The target is an AbrB/MazE/SpoVT family DNA-binding domain-containing protein from Enterobacterales.

Target sequence: MKIVFIPALIVVLIDKEQDMGRELTRDEVESIRDGATAIRLPAEAAEDIIRERGYRDIDPENVWREWQAYKAD

Its site combines helices and loops, with hydrophobic side chains alongside polar and charged ones. The binder is a nanobody of 123 residues.

Starting sequence: EVQLVESGGGLVQPGRSLTLSCAASGFTVKSNIMGWYRQAPGKQRELVAAIFLSATKYADSVKGRFTISRDNAKNSIYLQMNSLRPEDTALYYCAKDKSPFSPLKLPEDYVYWGQGTQVTVSS

Every structure and outcome described here is computed, and none comes from a binding measurement.

At the start, the binder's CDR1 hydrogen-bonds to the target through K30 and S31. In CDR2, F52 and L53 cover target I10, V11, Y55 and Y70, while F101 in CDR3 lies against target P7, V11 and D15. Each mutant is built from and compared with the parent, the best design so far, and its swaps are dropped unless it becomes the new parent.

The first mutant combines S31K and F52N. In the parent, S31 hydrogen-bonds to target Q18, and F52 rests on target V11 and Y55. Predicted binding is much weaker, and the model cannot place the binder reliably. Losing either the hydrogen bond or the aromatic cover could be responsible.

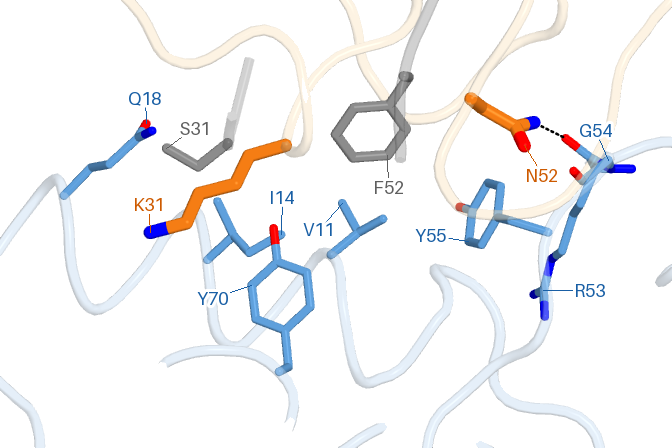
Binder swaps S31K and F52N are shown near target V11, Q18 and Y55, with old side chains gray, new ones orange and target residues blue. Throughout, dashed lines are the polar contacts of just the one model drawn; a bond that most other predictions lack is treated as absent in the text.

Next come L53F and F101D. L53 sits against target I10, Y55 and Y70, and F101 against target P7, V11 and D15. This mutant is far less likely to bind, by the model, and its pose is uncertain. Phenylalanine may crowd the space that leucine fills, while aspartate would remove a ring and bring negative charge near target D15.

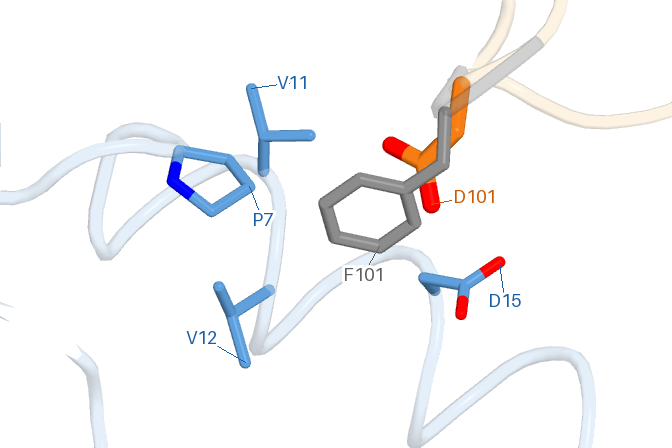
Binder F101D is laid onto the parent's pose beside target P7, V11 and D15.

S31M and N32S alter neighbors in CDR1, where S31 bonds to target Q18 and N32 only grazes it. The mutant is predicted to bind more weakly. No dependable structure emerges, but methionine has no hydroxyl to replace serine's, which may account for the loss.

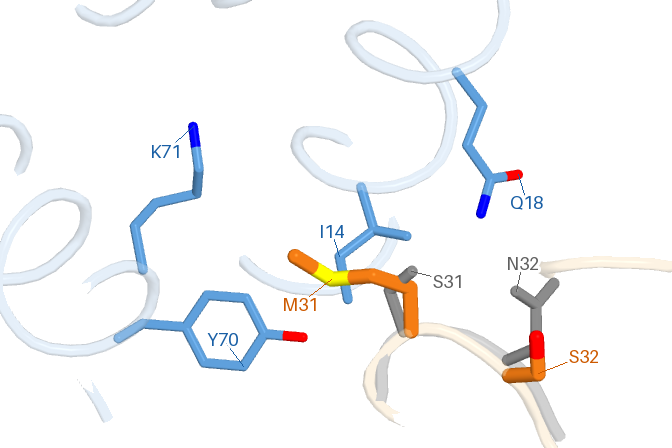
Binder S31M and N32S appear with target I14, Q18, Y70 and K71.

S31R and S54G replace two serines, the first hydrogen-bonded to target Q18 and the second to the backbone of target G54. The pair is predicted to destabilize the complex. With the binder's placement unresolved, the cost cannot be traced to either bond.

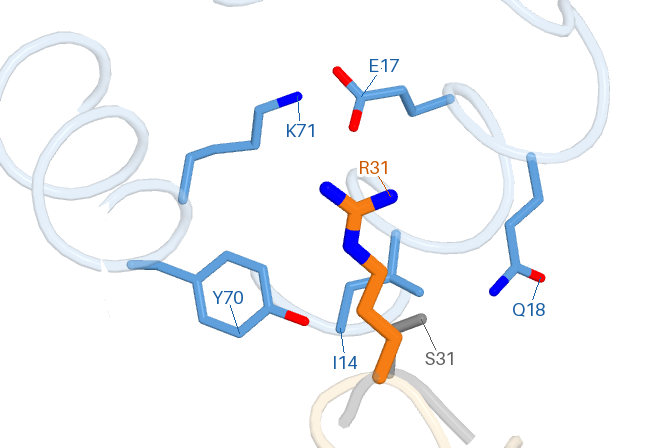
Binder S31R is drawn among target I14, E17 and Q18.

K105R and P107D change two CDR3 residues that have no lasting contact with the target. The mutant is predicted to bind more tightly and becomes the parent. R105 forms a salt bridge with target E52, while D107 stays free. Nearby, binder P103 meets target R53, and L104 makes a backbone-to-backbone hydrogen bond with that arginine and leans on target G54. Binder A55 leaves target G54, and F101 leaves target D15. Arginine's broad charged group may secure the loop, or removing proline may let it settle.

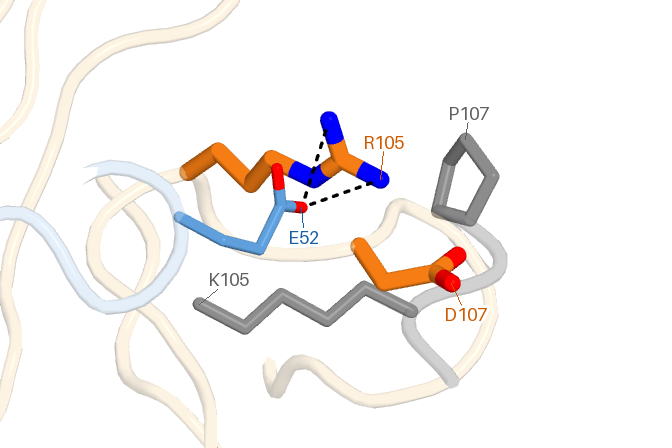
Binder K105R and P107D are shown with target E52, the old binder laid onto the new pose.

The next mutant carries K30L and F101W. K30 hydrogen-bonds to the backbone of target Y70, K71 and D73, and F101 now touches target P7 and V11. Predicted binding is much weaker, with no reliable pose. Leucine's side chain cannot donate hydrogen bonds, and tryptophan may be too bulky for its patch.

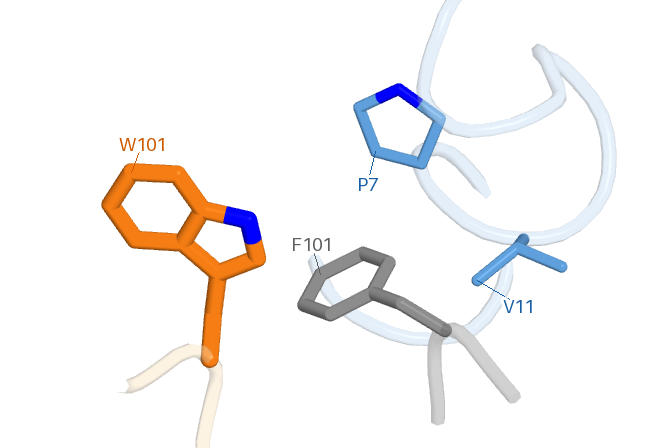
Binder F101W is laid onto the parent's pose beside target P7 and V11.

S31M is then made alone, at a serine that touches target I14 as well as bonding to Q18. By the model, this mutant is far less likely to bind. Its placement is uncertain, but the isolated swap suggests that the position needs a small polar side chain.

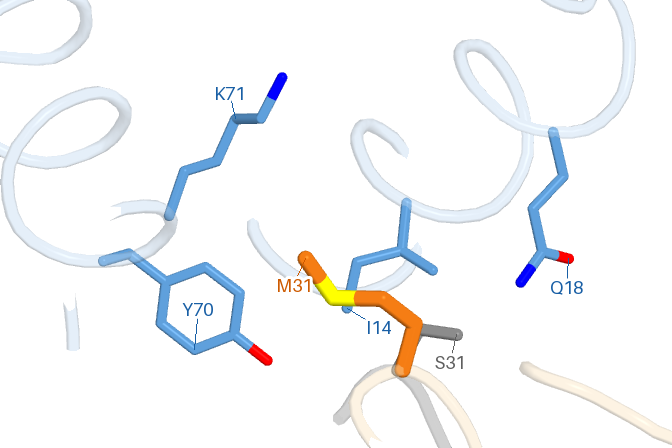
Binder S31M is shown with target I14, Q18, Y70 and K71.

Another mutant joins S31M to R105K, changing the same serine and the arginine that pairs with target E52. It is predicted to bind much more weakly and finds no convincing pose. Since S31M is costly alone, this says little about lysine.

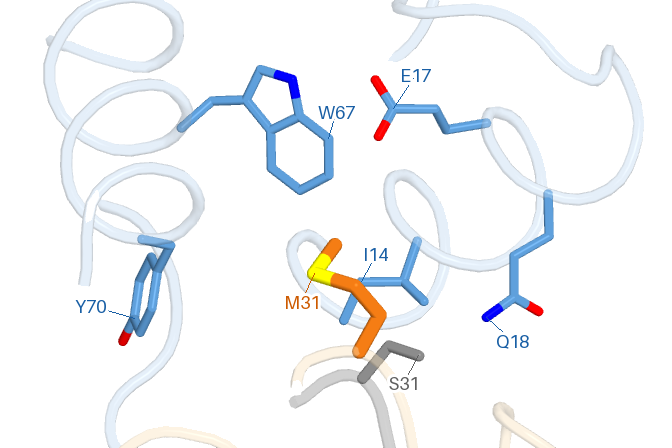
Binder S31M appears near target I14, Q18, W67 and Y70.

S99D changes a CDR3 serine with no consistent target contact. Predicted binding is much stronger, and the mutant becomes the parent. D99 also makes no consistent contact, but binder K57 now reaches target G54 and F101 regains target D15, while R105 only brushes target E52. An effect on loop shape is possible, though the contacts do not explain so large a gain.

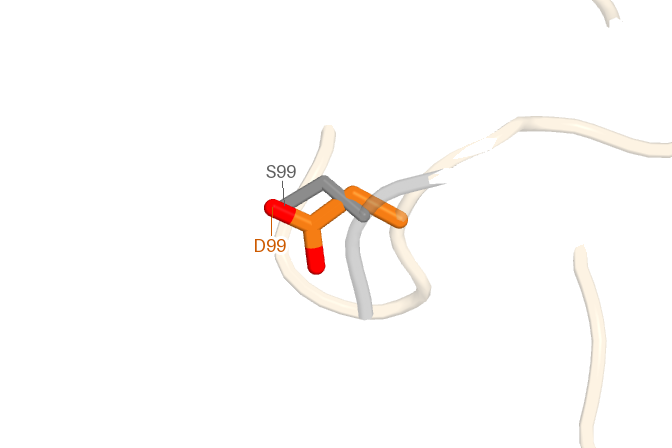
Binder S99D is shown with no target residue close enough to draw.

P103N and R105I replace the proline resting on target R53 and the arginine brushing target E52. Together they are predicted to destabilize the complex greatly. N103 scarcely reaches those residues, I105 has no stable partner, and, among other shifts, binder L104 loses its backbone bond to target R53. Proline's rigidity may help align that bond, although either swap could disturb it.

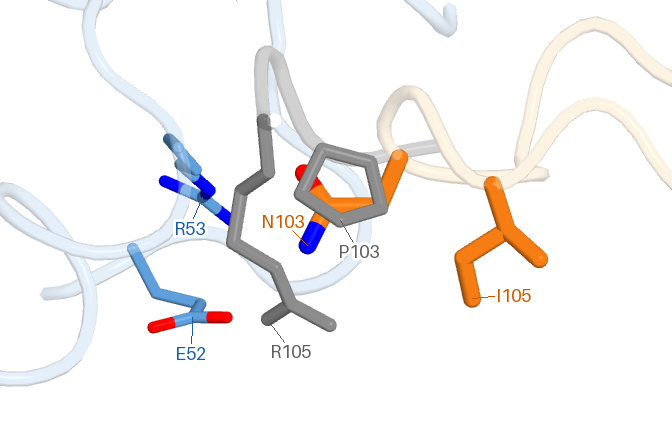
Binder P103N and R105I are drawn with target E52 and R53.

F101R replaces the ring lying across target P7, V11 and D15. The mutant is predicted to bind much more weakly. R101 forms a salt bridge with target D15 but gives up P7 and V11, and binder K57 leaves target G54. An added charge pair apparently cannot repay the lost hydrophobic contact.

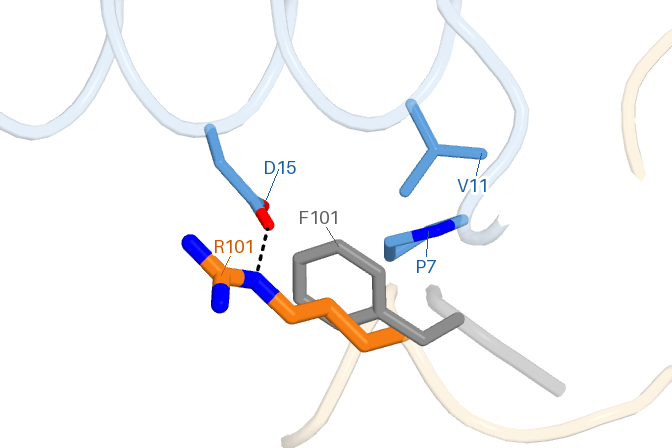
Binder F101R is shown beside target P7, V11 and D15.

A55Y and R105G follow. Binder A55 now touches target Y55, and R105 lies just within reach of target E52. The model finds binding far less likely. The new tyrosine contacts target Y55 and R56, and binder F52 gains target I14, but L53 loses target Y55 and K57 loses target G54. The larger ring may displace its CDR2 neighbors, while G105, with no lasting contact, may loosen CDR3.

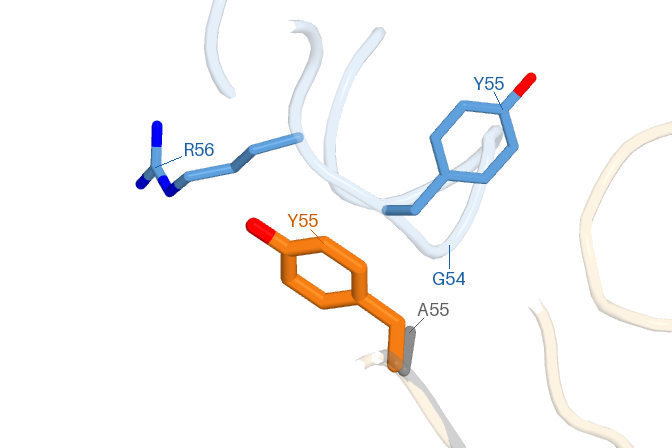
Binder A55Y appears with target G54, Y55 and R56.

S31R and D107P change the serine bonded to target Q18 and an aspartate with no regular partner. Predicted binding is much weaker. R31 trades the Q18 bond for a salt bridge with target E17, and P107 remains unengaged. Binder K57 and F101 lose target G54 and D15, respectively. The result fits a need for small size at position 31, though the restored proline may contribute.

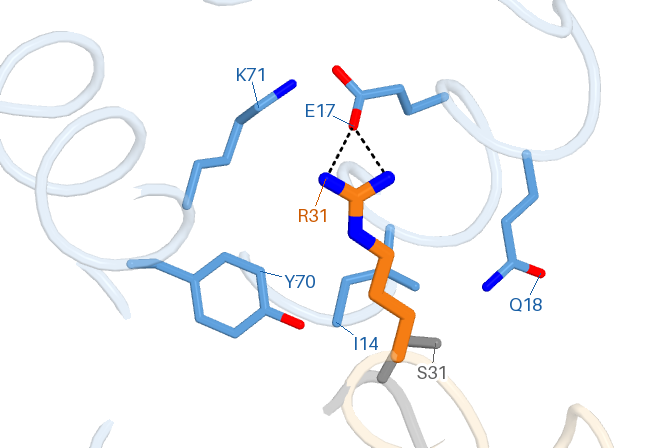
Binder S31R is shown near target I14, E17 and Q18.

K57R and R105T alter the lysine against target G54 and the arginine grazing target E52. This mutant is predicted to bind far more weakly. Neither new side chain holds on to the target, so either lost contact could matter, even though K57R preserves the charge.

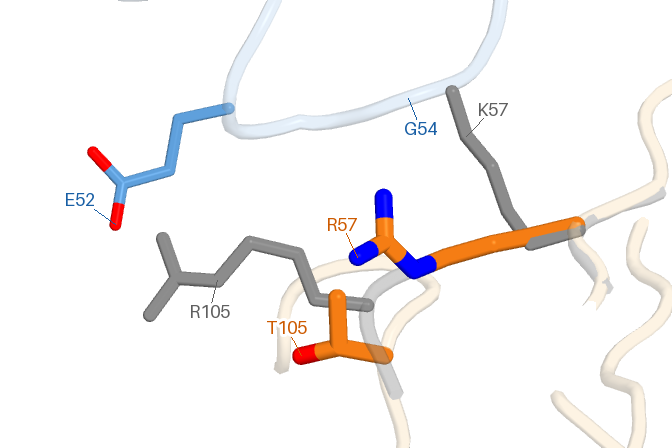
Binder K57R and R105T are drawn with target E52 and G54.

D97S and F101Y both lie in CDR3, where D97 has no persistent target contact and F101 covers target P7, V11 and D15. The swaps are predicted to stabilize the complex, and the mutant becomes the parent. Y101 keeps the ring's contacts and adds a hydrogen bond to target D15, while S97 stays off the interface. The hydroxyl plausibly helps by satisfying the aspartate without uncovering the hydrophobic patch, but D97S may share the credit.

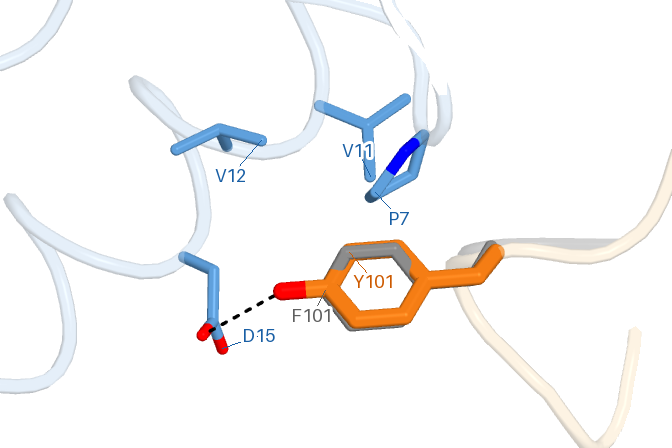
Binder F101Y is shown with target P7, V11, V12 and D15.

N32S and R105G change an asparagine with no firm target contact and an arginine that, in this parent, again forms a salt bridge with target E52. Predicted binding is weaker. Neither new residue engages the target, although binder P100 now touches target V11. The lost salt bridge is a likely cause, but N32S cannot be excluded.

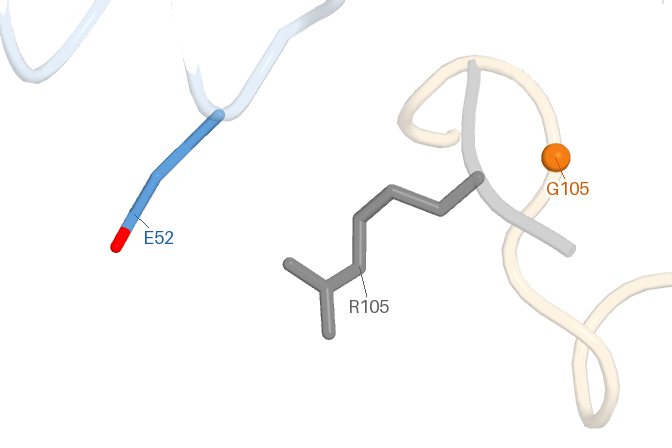
Binder R105G is drawn with target E52.

The best design overall carries D97S, S99D, F101Y, K105R and P107D, all in CDR3. It is predicted to bind much more tightly than the starting nanobody, and its interface is modelled with confidence.

Final sequence: EVQLVESGGGLVQPGRSLTLSCAASGFTVKSNIMGWYRQAPGKQRELVAAIFLSATKYADSVKGRFTISRDNAKNSIYLQMNSLRPEDTALYYCAKSKDPYSPLRLDEDYVYWGQGTQVTVSS

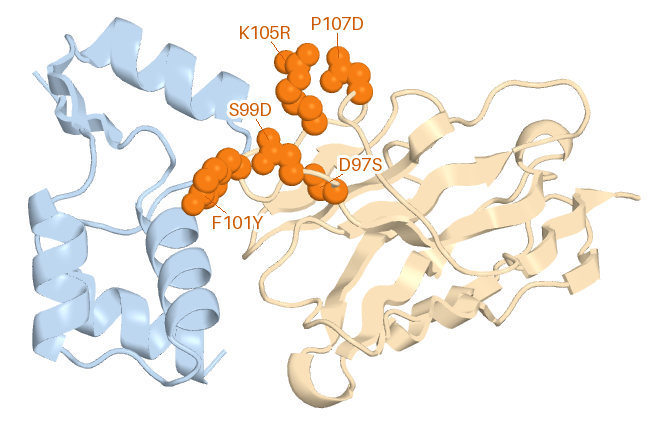
The whole final complex shows the target in pale blue and the binder in pale orange, with side chains that differ from the start as orange spheres.

For this target, the predictions favor a binder with lysine at 30 to bond to the target backbone at Y70, K71 and D73, and a small polar serine at 31 for target I14 and Q18. Binder F52 and L53 supply hydrophobic cover, beside a compact A55, while framework R70 and N72 engage target D73. Position 101 is best served by tyrosine or phenylalanine over target P7 and V11, with tyrosine also bonding to D15. Binder P103, L104 and R105 hold the target's E52 to G54 stretch through close packing, a backbone hydrogen bond and a salt bridge. Aspartate is favored at 99, apparently for an indirect reason.

The predictions argue against long side chains at 31, charged ones at 101, and salt bridges bought at the expense of existing contacts. Less certainly, because those swaps come in pairs, they also discourage adding bulk to CDR2 or giving up the arginine at 105.